Scientist: The target is a JAB domain-containing protein from the TACK group.

Target sequence: MHVELKICRNAVELLKRYSDEVAPVEAVALLVGKASGLYGEVDAIYLVSNERRSSSSFSVSPEDLAFVARDIGERDIIGIFHSHPFWKAYPSSADMRYMWGYKFWLILGVDGLRCFTLLEEDIVEVNVKIEERQCDLIKVKK

Starting minibinder: MTRRERRREAIREIVVYLRVLRSGLIEAVAKIFEAGLENDPRLKEFIRRAKRAVREISGDIDELREELRQ

Backbone model:
């Protein structure tokens, strides 16, 4: 079974820099692109503020969600990124309670960048394929 | 502007509202868990309905986007 998320190298580099910039607060971003069955393809990253200002949890303001929803046109929000500044990438118990809401969960932990999804209520690790193409990189301003 | 163009513009706007609603339902459920209220009977039922609504809204968005490709 192949569950895979394709993402641009420039997006991965931005996510790492943003995570370092906002640490020890969890960095948060929305993954925009297309998903079909077991595959996702990210073509844009929207960096958003973590409204919790926390190192162990996150939230996204309704205003930022609305901006992204309007700006992405005919694409979709296919996942969410957040960072674990002090732990491994595996979803926390807090994450697990609402993983149902986003198909792809991309997480940067002390053990690297990993991706997860729910498949019939089981957490499954998703292969992250880094591609040399360019993604759109947007920082949502307040 | 033609009827077809007006219909397509309206569909794009509807999709934006549906995305906002879907995201709002996800965040509302998250707030219930944060508060430790997920076992309150009334909120437990809301969580169930919200999860179903998110699935249905996602399907509605997919159908509307398919029409835009025509």
């Amino acid at each position: 079974m192949h569950v895979e998320l394709k993402i641009c190298r420039n997006a991965v580099e931005l996510l790492k820099r943003y995570s370092d910039e906002v640490a020890p607060v969890e960095a948060v971003a929305l993954l925009v692109g297309k998903a079909s069955g077991l595959y996702g393809e990210v073509d844009a990253i929207y960096l958003v503020s973590n409204e919790r200002r926390s190192s162990s949890s996150f939230s996204v303001s309704p205003e930022d969600l609305a901006f992204v929803a309007r700006d992405i046109g005919e694409r979709d929000i296919i996942g969410i990124f957040h960072s674990h500044p002090f732990w491994k990438a595996y979803p926390s118990s807090a994450d697990m309670r609402y993983m149902w809401g986003y198909k792809f969960w991309l997480i940067l932990g002390v053990d690297g960048l990993r991706c997860f999804t729910l498949l019939e209520e089981d957490i499954v690790e998703v292969n992250v394929k880094i591609e040399e193409r360019q993604c759109d990189l947007i920082k949502v301003k307040k | 502007m033609t009827r077809r163009e007006r219909r397509r513009e309206a569909i794009r706007e509807i999709v934006v509202y549906l995305r906002v609603l879907r995201s709002g339902l996800i965040e509302a459920v998250a707030k219930i868990f944060e508060a430790g209220l997920e076992n309150d009977p009334r909120l437990k039922e809301f969580i169930r309905r919200a999860k179903r609504a998110v699935r249905e809204i996602s399907g509605d968005i997919d159908e509307l986007r398919e029409e835009l490709r025509q």

Colleague: All structures and binding outcomes here are computational predictions, and none has been measured.

Scientist: How would you describe the impact on binding of arginine in place of the binder's Phe33, with glutamate in place of Leu68?

Colleague: Negative, most likely. No reliable bound arrangement emerges. Phe33, on the first helix, lies against target Arg97, and Leu68, on the second, grazes target Glu74. Each mutation brings like charges together, so either could be responsible.

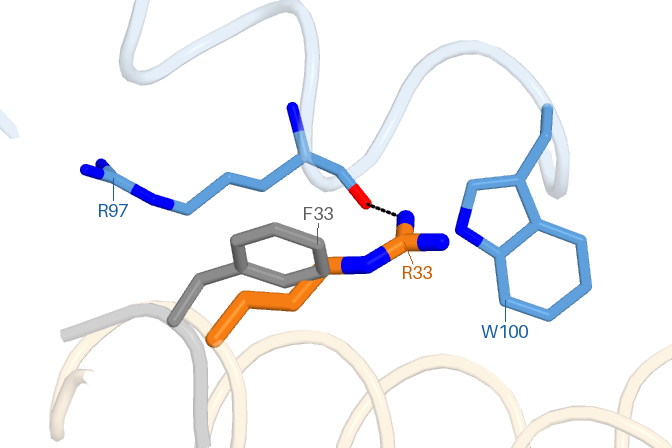
Arginine in place of Phe33 near target Arg97 and Trp100, with the old side chain gray, the new one orange and target residues blue. In every panel, a dashed line is a polar contact in that particular model; the discussion ignores those that don't recur across predictions.

Scientist: Is tyrosine in place of Phe33, with leucine in place of Arg65, worth synthesizing for tighter binding?

Colleague: Yes, it is predicted to bind far better. Tyrosine keeps an aromatic ring against target Arg97. On the second helix, Leu65 rests against target Glu74, whose backbone now hydrogen-bonds to binder Arg69 instead of Arg65. Neither mutation can take sole credit, and both carry forward in the new parent.

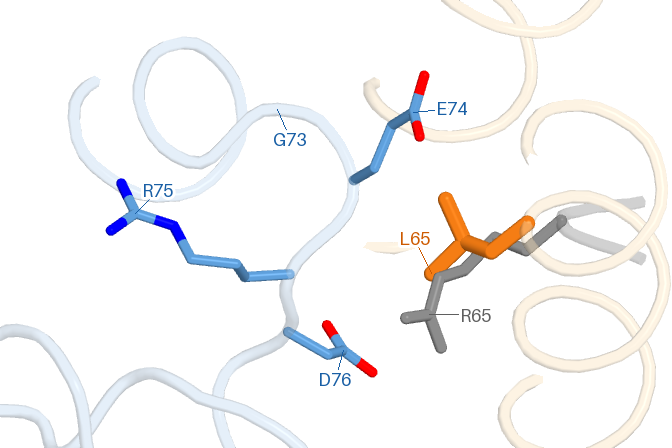
Leucine in place of Arg65, with target Glu74, Arg75 and Asp76.

Scientist: Is the design with alanine in place of Val20 and aspartate in place of Glu27 predicted to bind more weakly or more strongly than the parent?

Colleague: Much more weakly, by prediction. Binder position 20 loses target Ala66, and Asp27 hardly reaches target Leu65. Both side chains shrink, which probably loosens the first helix's fit against the target helix.

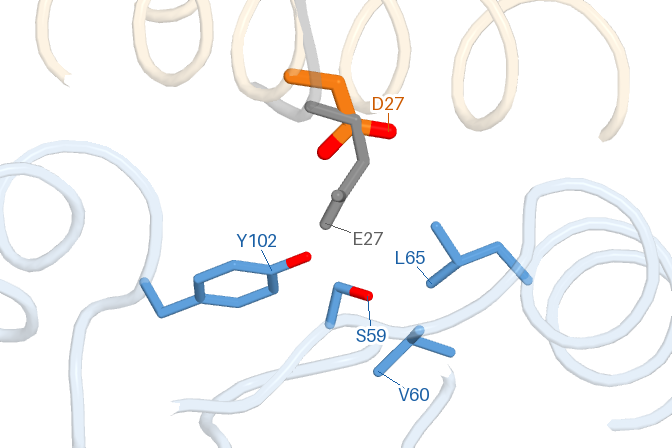
Aspartate in place of Glu27, with target Ser59, Val60 and Leu65.

Scientist: Does phenylalanine in place of Glu13, with histidine in place of Arg22, improve recognition?

Colleague: No, predicted recognition worsens sharply, and no dependable complex forms. Glu13 has no stable partner, but Arg22 makes a salt bridge with target Asp76. Histidine, shorter and mostly neutral, is probably a poor substitute.

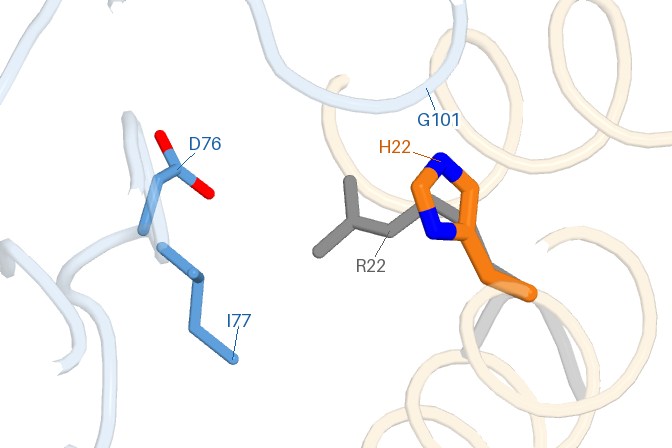
Histidine in place of Arg22, with target Asp76 and Ile77.

Scientist: Should I expect leucine in place of Val29, with glutamine in place of Arg69, to leave binding intact?

Colleague: Expect a large change for the worse. Leu29 still meets target Trp100. Gln69 removes a like-charge pairing with target Lys34, but also gives up the hydrogen bond to target Glu74's backbone. That loss, or a poorer fit at 29, may outweigh the relief.

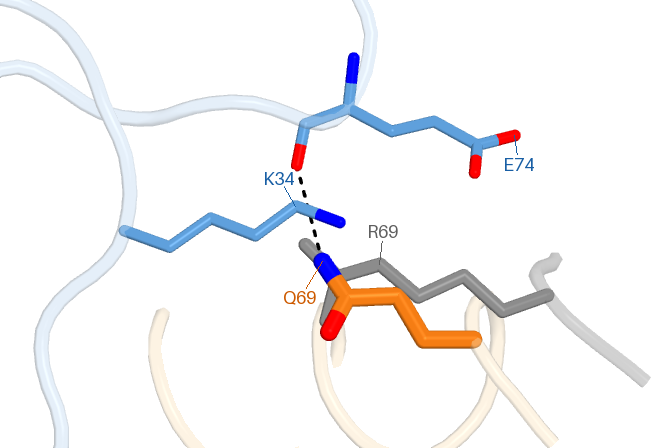
Glutamine in place of Arg69, with target Lys34 and Glu74.

Scientist: What is the impact of leucine in place of Arg19, with lysine in place of Ala30?

Colleague: Positive, most likely. Leu19 gives up a salt bridge and backbone hydrogen bonds, yet nestles against target Ala69, Ile72 and Asp76, a partly nonpolar patch that plausibly suits it. Lys30 hydrogen-bonds to target Phe58's backbone, while binder Arg22 and Glu27 gain bonds to the backbones of target Ile77 and Val60. Binder Arg69 loses its bond to target Glu74. Both mutations join the parent.

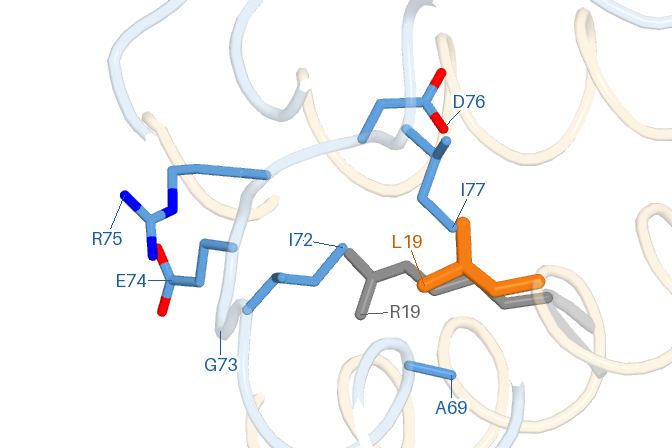
Leucine in place of Arg19, with target Ala69, Ile72 and Asp76.

Scientist: Is serine in place of Ile26, with methionine in place of Val29, worth making?

Colleague: No, it is expected to bind far worse. Ile26 covers target Trp100, Gly101 and Tyr102, which small, polar serine only skims. Met29 keeps target Trp100 but loses Tyr98. This aromatic patch seems to need close nonpolar cover.

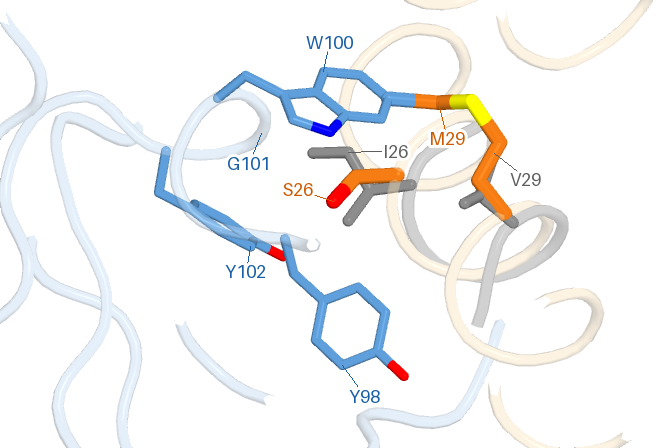
Serine in place of Ile26 and methionine in place of Val29, with target Tyr98, Trp100 and Tyr102.

Scientist: Would you expect glycine in place of Arg22, with isoleucine in place of Lys30, to be weaker or stronger?

Colleague: Far weaker, most likely, with no trustworthy placement on the target. Neither new side chain can supply the old bonds to target Asp76, Ile77 and Phe58, and glycine may also destabilize the helix.

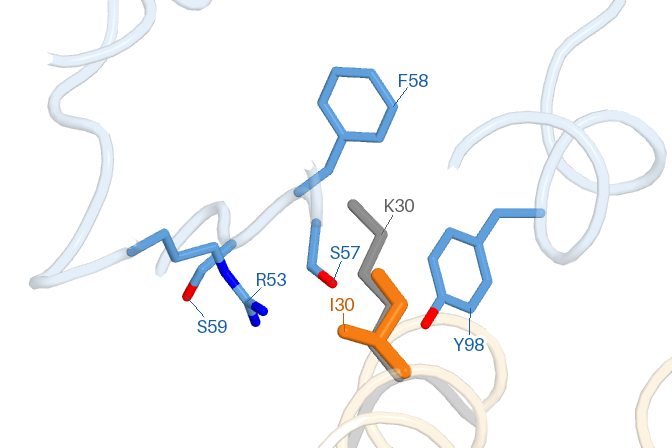
Isoleucine in place of Lys30, with target Phe58 and Tyr98.

Scientist: Does aspartate in place of Arg22, with leucine in place of Ile26, improve recognition?

Colleague: No, it is predicted to worsen greatly. Leu26 keeps the aromatic patch and adds target Tyr98, but Asp22 has no lasting partner. Putting a negative charge where arginine pairs with target Asp76 looks like the larger problem.

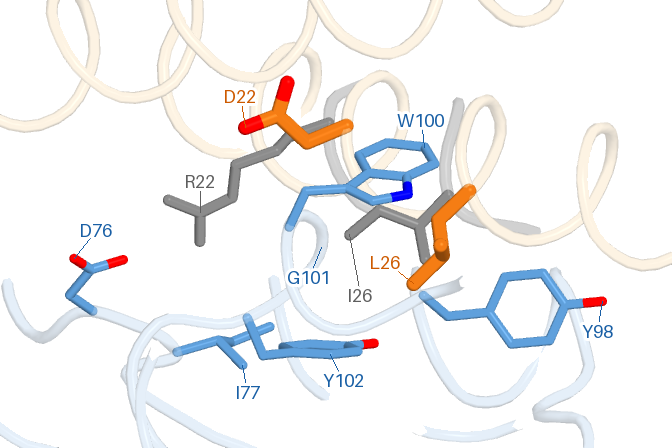
Leucine in place of Ile26 and aspartate in place of Arg22, with target Asp76, Tyr98 and Trp100.

Scientist: Should phenylalanine in place of Arg12, with alanine in place of Val20, leave binding intact or change it?

Colleague: Change it, much for the worse, by prediction. Phe12 leans on target Gly73 and forfeits the salt bridge to Glu74. Val20 has little target contact in this parent, which points toward the lost charge, though both designs with Ala20 fare badly.

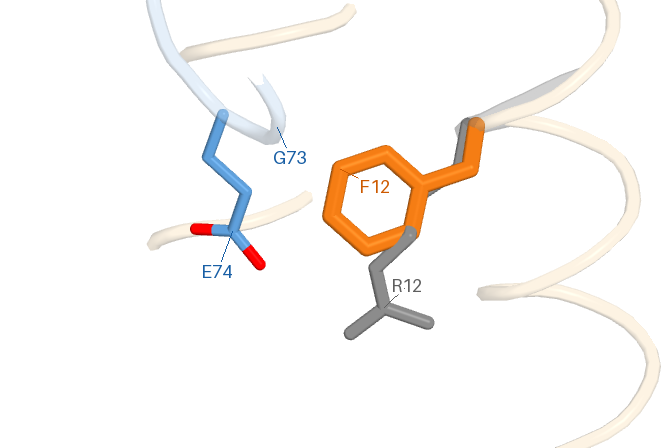
Phenylalanine in place of Arg12, with target Gly73 and Glu74.

Scientist: How do lysine in place of Glu27 and leucine in place of Glu34 affect binding?

Colleague: Very negatively, most likely. Lys27 keeps the bond to target Val60 and adds a salt bridge with Glu51 and a hydrogen bond to Ser59. Leu34 touches target Arg52 but cannot pair with its charge, a loss the additions apparently fail to offset.

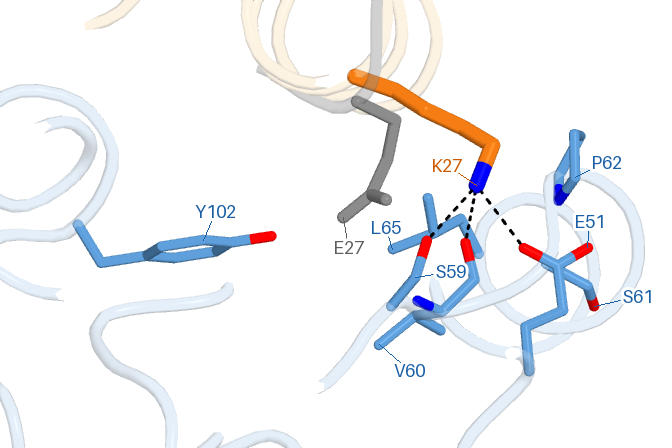
Lysine in place of Glu27, with target Glu51, Ser59 and Val60.

Scientist: Is threonine in place of Glu34, with methionine in place of Ala50, worth synthesizing?

Colleague: No, it is predicted to bind worse. Short, neutral Thr34 loses the salt bridge and scarcely reaches target Arg52. Met50, on the second helix, only brushes target Trp100, as alanine does, so it offers no evident compensation.

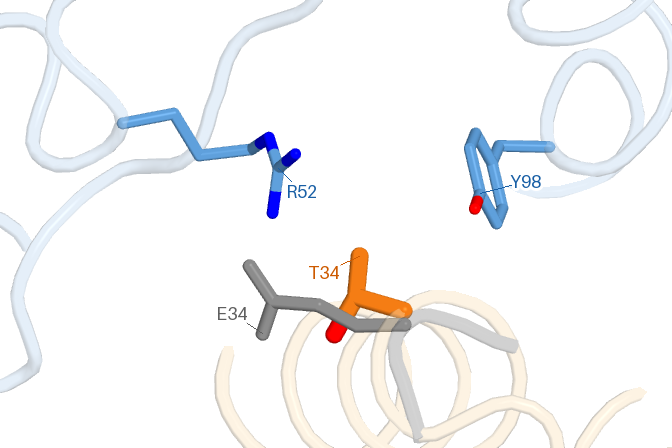
Threonine in place of Glu34, with target Arg52 and Tyr98.

Scientist: Would phenylalanine in place of Leu19, with methionine in place of Val54, weaken or strengthen predicted binding?

Colleague: Weaken it greatly, most likely. Phe19 additionally reaches target Ile77, and Met54 stays against target Trp100. However, binder Glu27 loses target Val60, and binder Ile61 loses target Asp76. The added bulk may shift the helices.

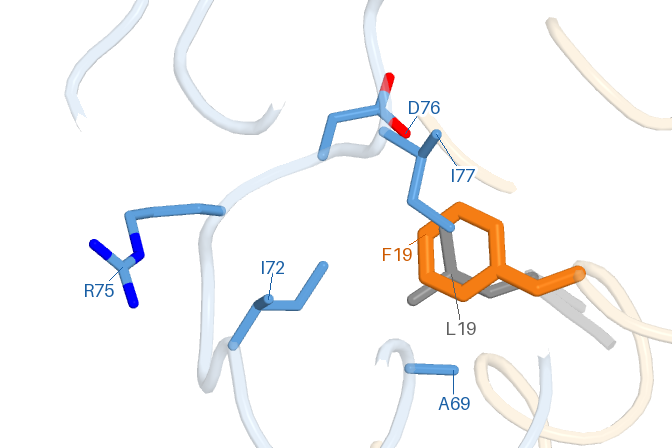
Phenylalanine in place of Leu19, with target Ala69, Ile72 and Ile77.

Scientist: Does threonine in place of Val16, with phenylalanine in place of the binder's Leu65, improve recognition?

Colleague: No, predicted recognition worsens. Thr16 still meets target Ala69 and Arg70, and Phe65 the loop from Glu74 to Asp76. Elsewhere, binder Lys30 loses its hydrogen bond and Ile61 leaves target Asp76. The contacts don't show which mutation is responsible.

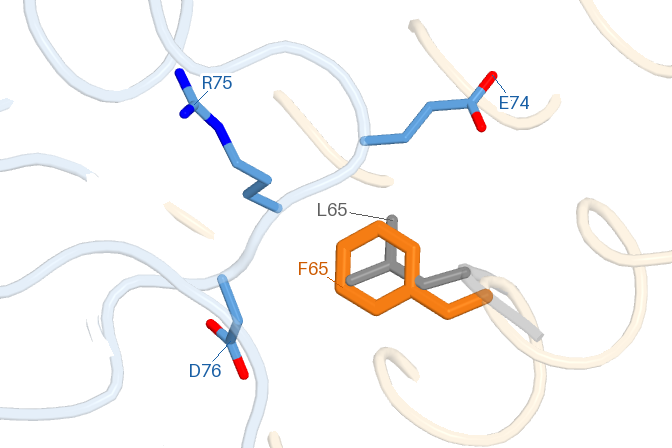
Phenylalanine in place of Leu65, with target Glu74, Arg75 and Asp76.

Scientist: Should I expect glutamine in place of Glu34, with tryptophan in place of Ile61, to change binding?

Colleague: Yes, expect it to be much worse. Gln34 takes over Lys30's bond to target Phe58 but has no salt bridge with Arg52. On the second helix, Trp61 stays against target Asp76, while binder Leu65 loses target Arg75. Both lost charge and crowding are plausible causes.

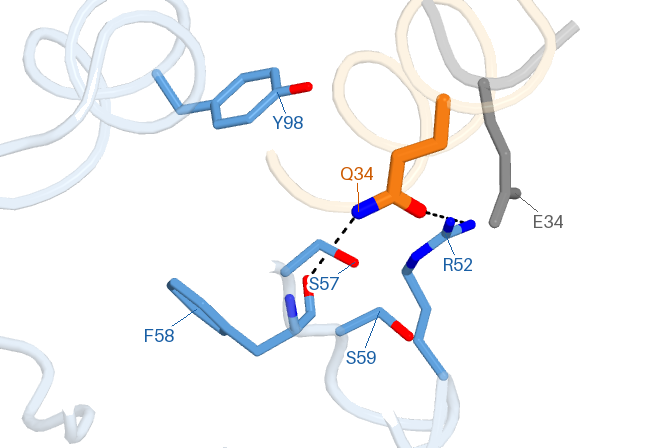
Glutamine in place of Glu34, with target Arg52 and Phe58.

Scientist: What is the impact of isoleucine in place of Leu19, with glycine in place of Lys30?

Colleague: Negligible, most likely, so the parent stays. Ile19 keeps target Ala69 and trades Ile72 and Asp76 for Ile77. Gly30 loses the bond to target Phe58, while binder Ile26 and Glu27 replace Val29 and Tyr33 against target Tyr98. Lysine's bond therefore looks dispensable, at least in this combination.

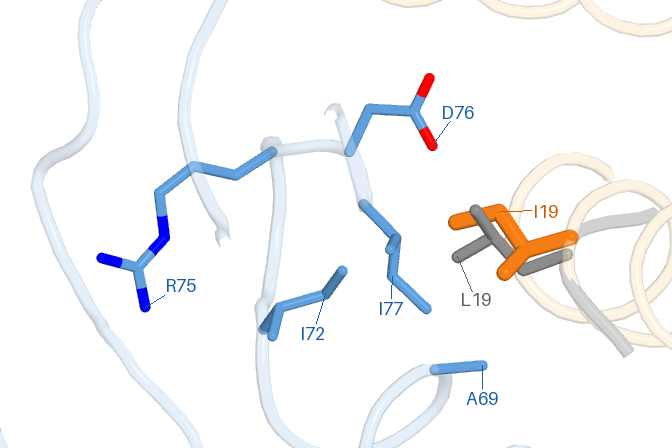
Isoleucine in place of Leu19, with target Ala69, Ile72 and Ile77.

Scientist: Is arginine in place of Tyr33, with glycine in place of Leu68, worth making?

Colleague: No, its modelled binding is far worse. Arg33 still touches target Arg97 and Tyr98, but brings positive charge beside Arg97, echoing the earlier design with Arg33. Gly68 loses target Glu74 and may loosen the second helix.

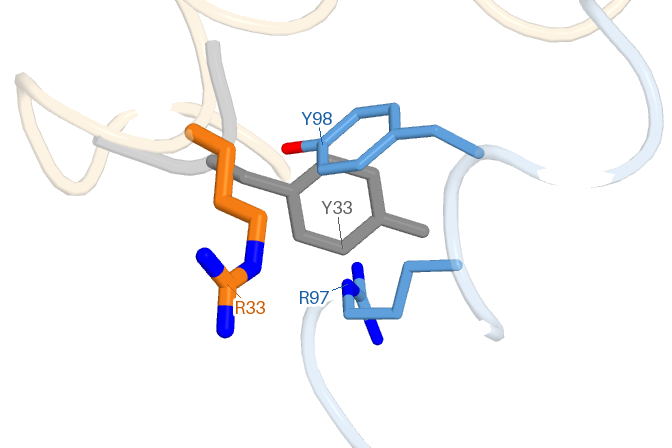
Arginine in place of Tyr33, with target Arg97 and Tyr98.

Scientist: Is phenylalanine in place of Glu27, with leucine in place of Lys30, predicted to be weaker or stronger?

Colleague: Weaker, most likely. Phe27 extends to target Leu65 and Tyr102, and Leu30 lies against target Ser59 and Tyr98. The hydrogen bonds to target Val60 and Phe58 both disappear, and extra nonpolar contact seems not to replace them.

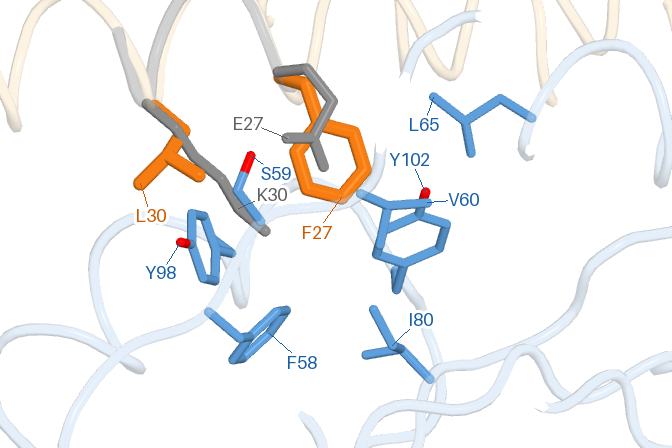
Phenylalanine in place of Glu27 and leucine in place of Lys30, with target Phe58, Val60 and Tyr98.

Scientist: Does phenylalanine in place of Leu19, with tyrosine in place of the binder's Leu65, improve recognition?

Colleague: No, predicted recognition falls steeply, leaving no credible complex. Both leucines border target Asp76, and larger rings may crowd that loop, consistent with the earlier aromatic mutations at these positions.

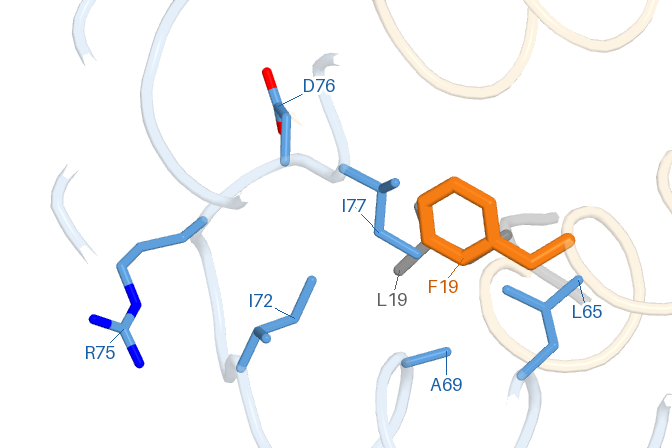
Phenylalanine in place of Leu19, with target Ala69, Ile72 and Asp76.

Scientist: Which design is best overall?

Colleague: The parent carrying Leu19, Lys30, Tyr33 and Leu65. It has a confidently modelled interface and is predicted to bind far better than the start.

Its sequence is: MTRRERRREAIREIVVYLLVLRSGLIEAVKKIYEAGLENDPRLKEFIRRAKRAVREISGDIDELLEELRQ

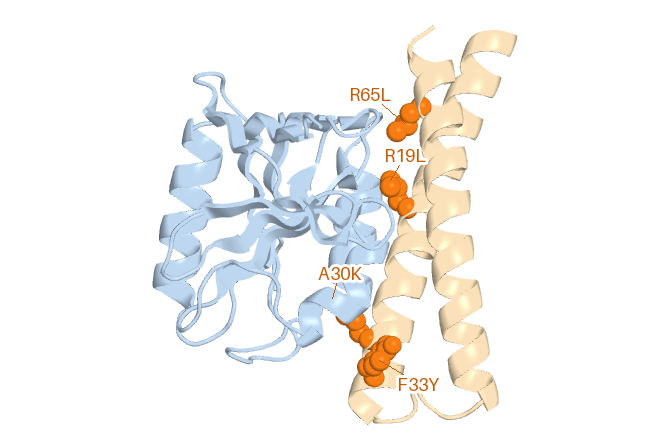
The whole final complex, with the target pale blue, the binder pale orange and side chains that differ from the start as orange spheres.

Scientist: What does this target want from a binder?

Colleague: The mutations come in pairs, so individual preferences are inferences. The predictions favor complementary charges: binder Arg12 for target Glu74, Arg22 for target Asp76, and Glu34 for target Arg52. They favor moderately sized aliphatic side chains too, with leucine or isoleucine at binder 19 beside target Ala69, valines at 16 and 20, and Ile61, Leu65 and Leu68 along the target's Glu74 to Asp76 loop.

Binder Ile26, Val29 and Val54 cover target Trp100, Tyr33 lies against target Arg97 and Tyr98, and Glu27 bonds to target Val60's backbone. Position 30 appears more forgiving. The predictions argue against removing those salt bridges, placing positive charge at 33, shrinking 26, or adding aromatic bulk at 19, 61 or 65.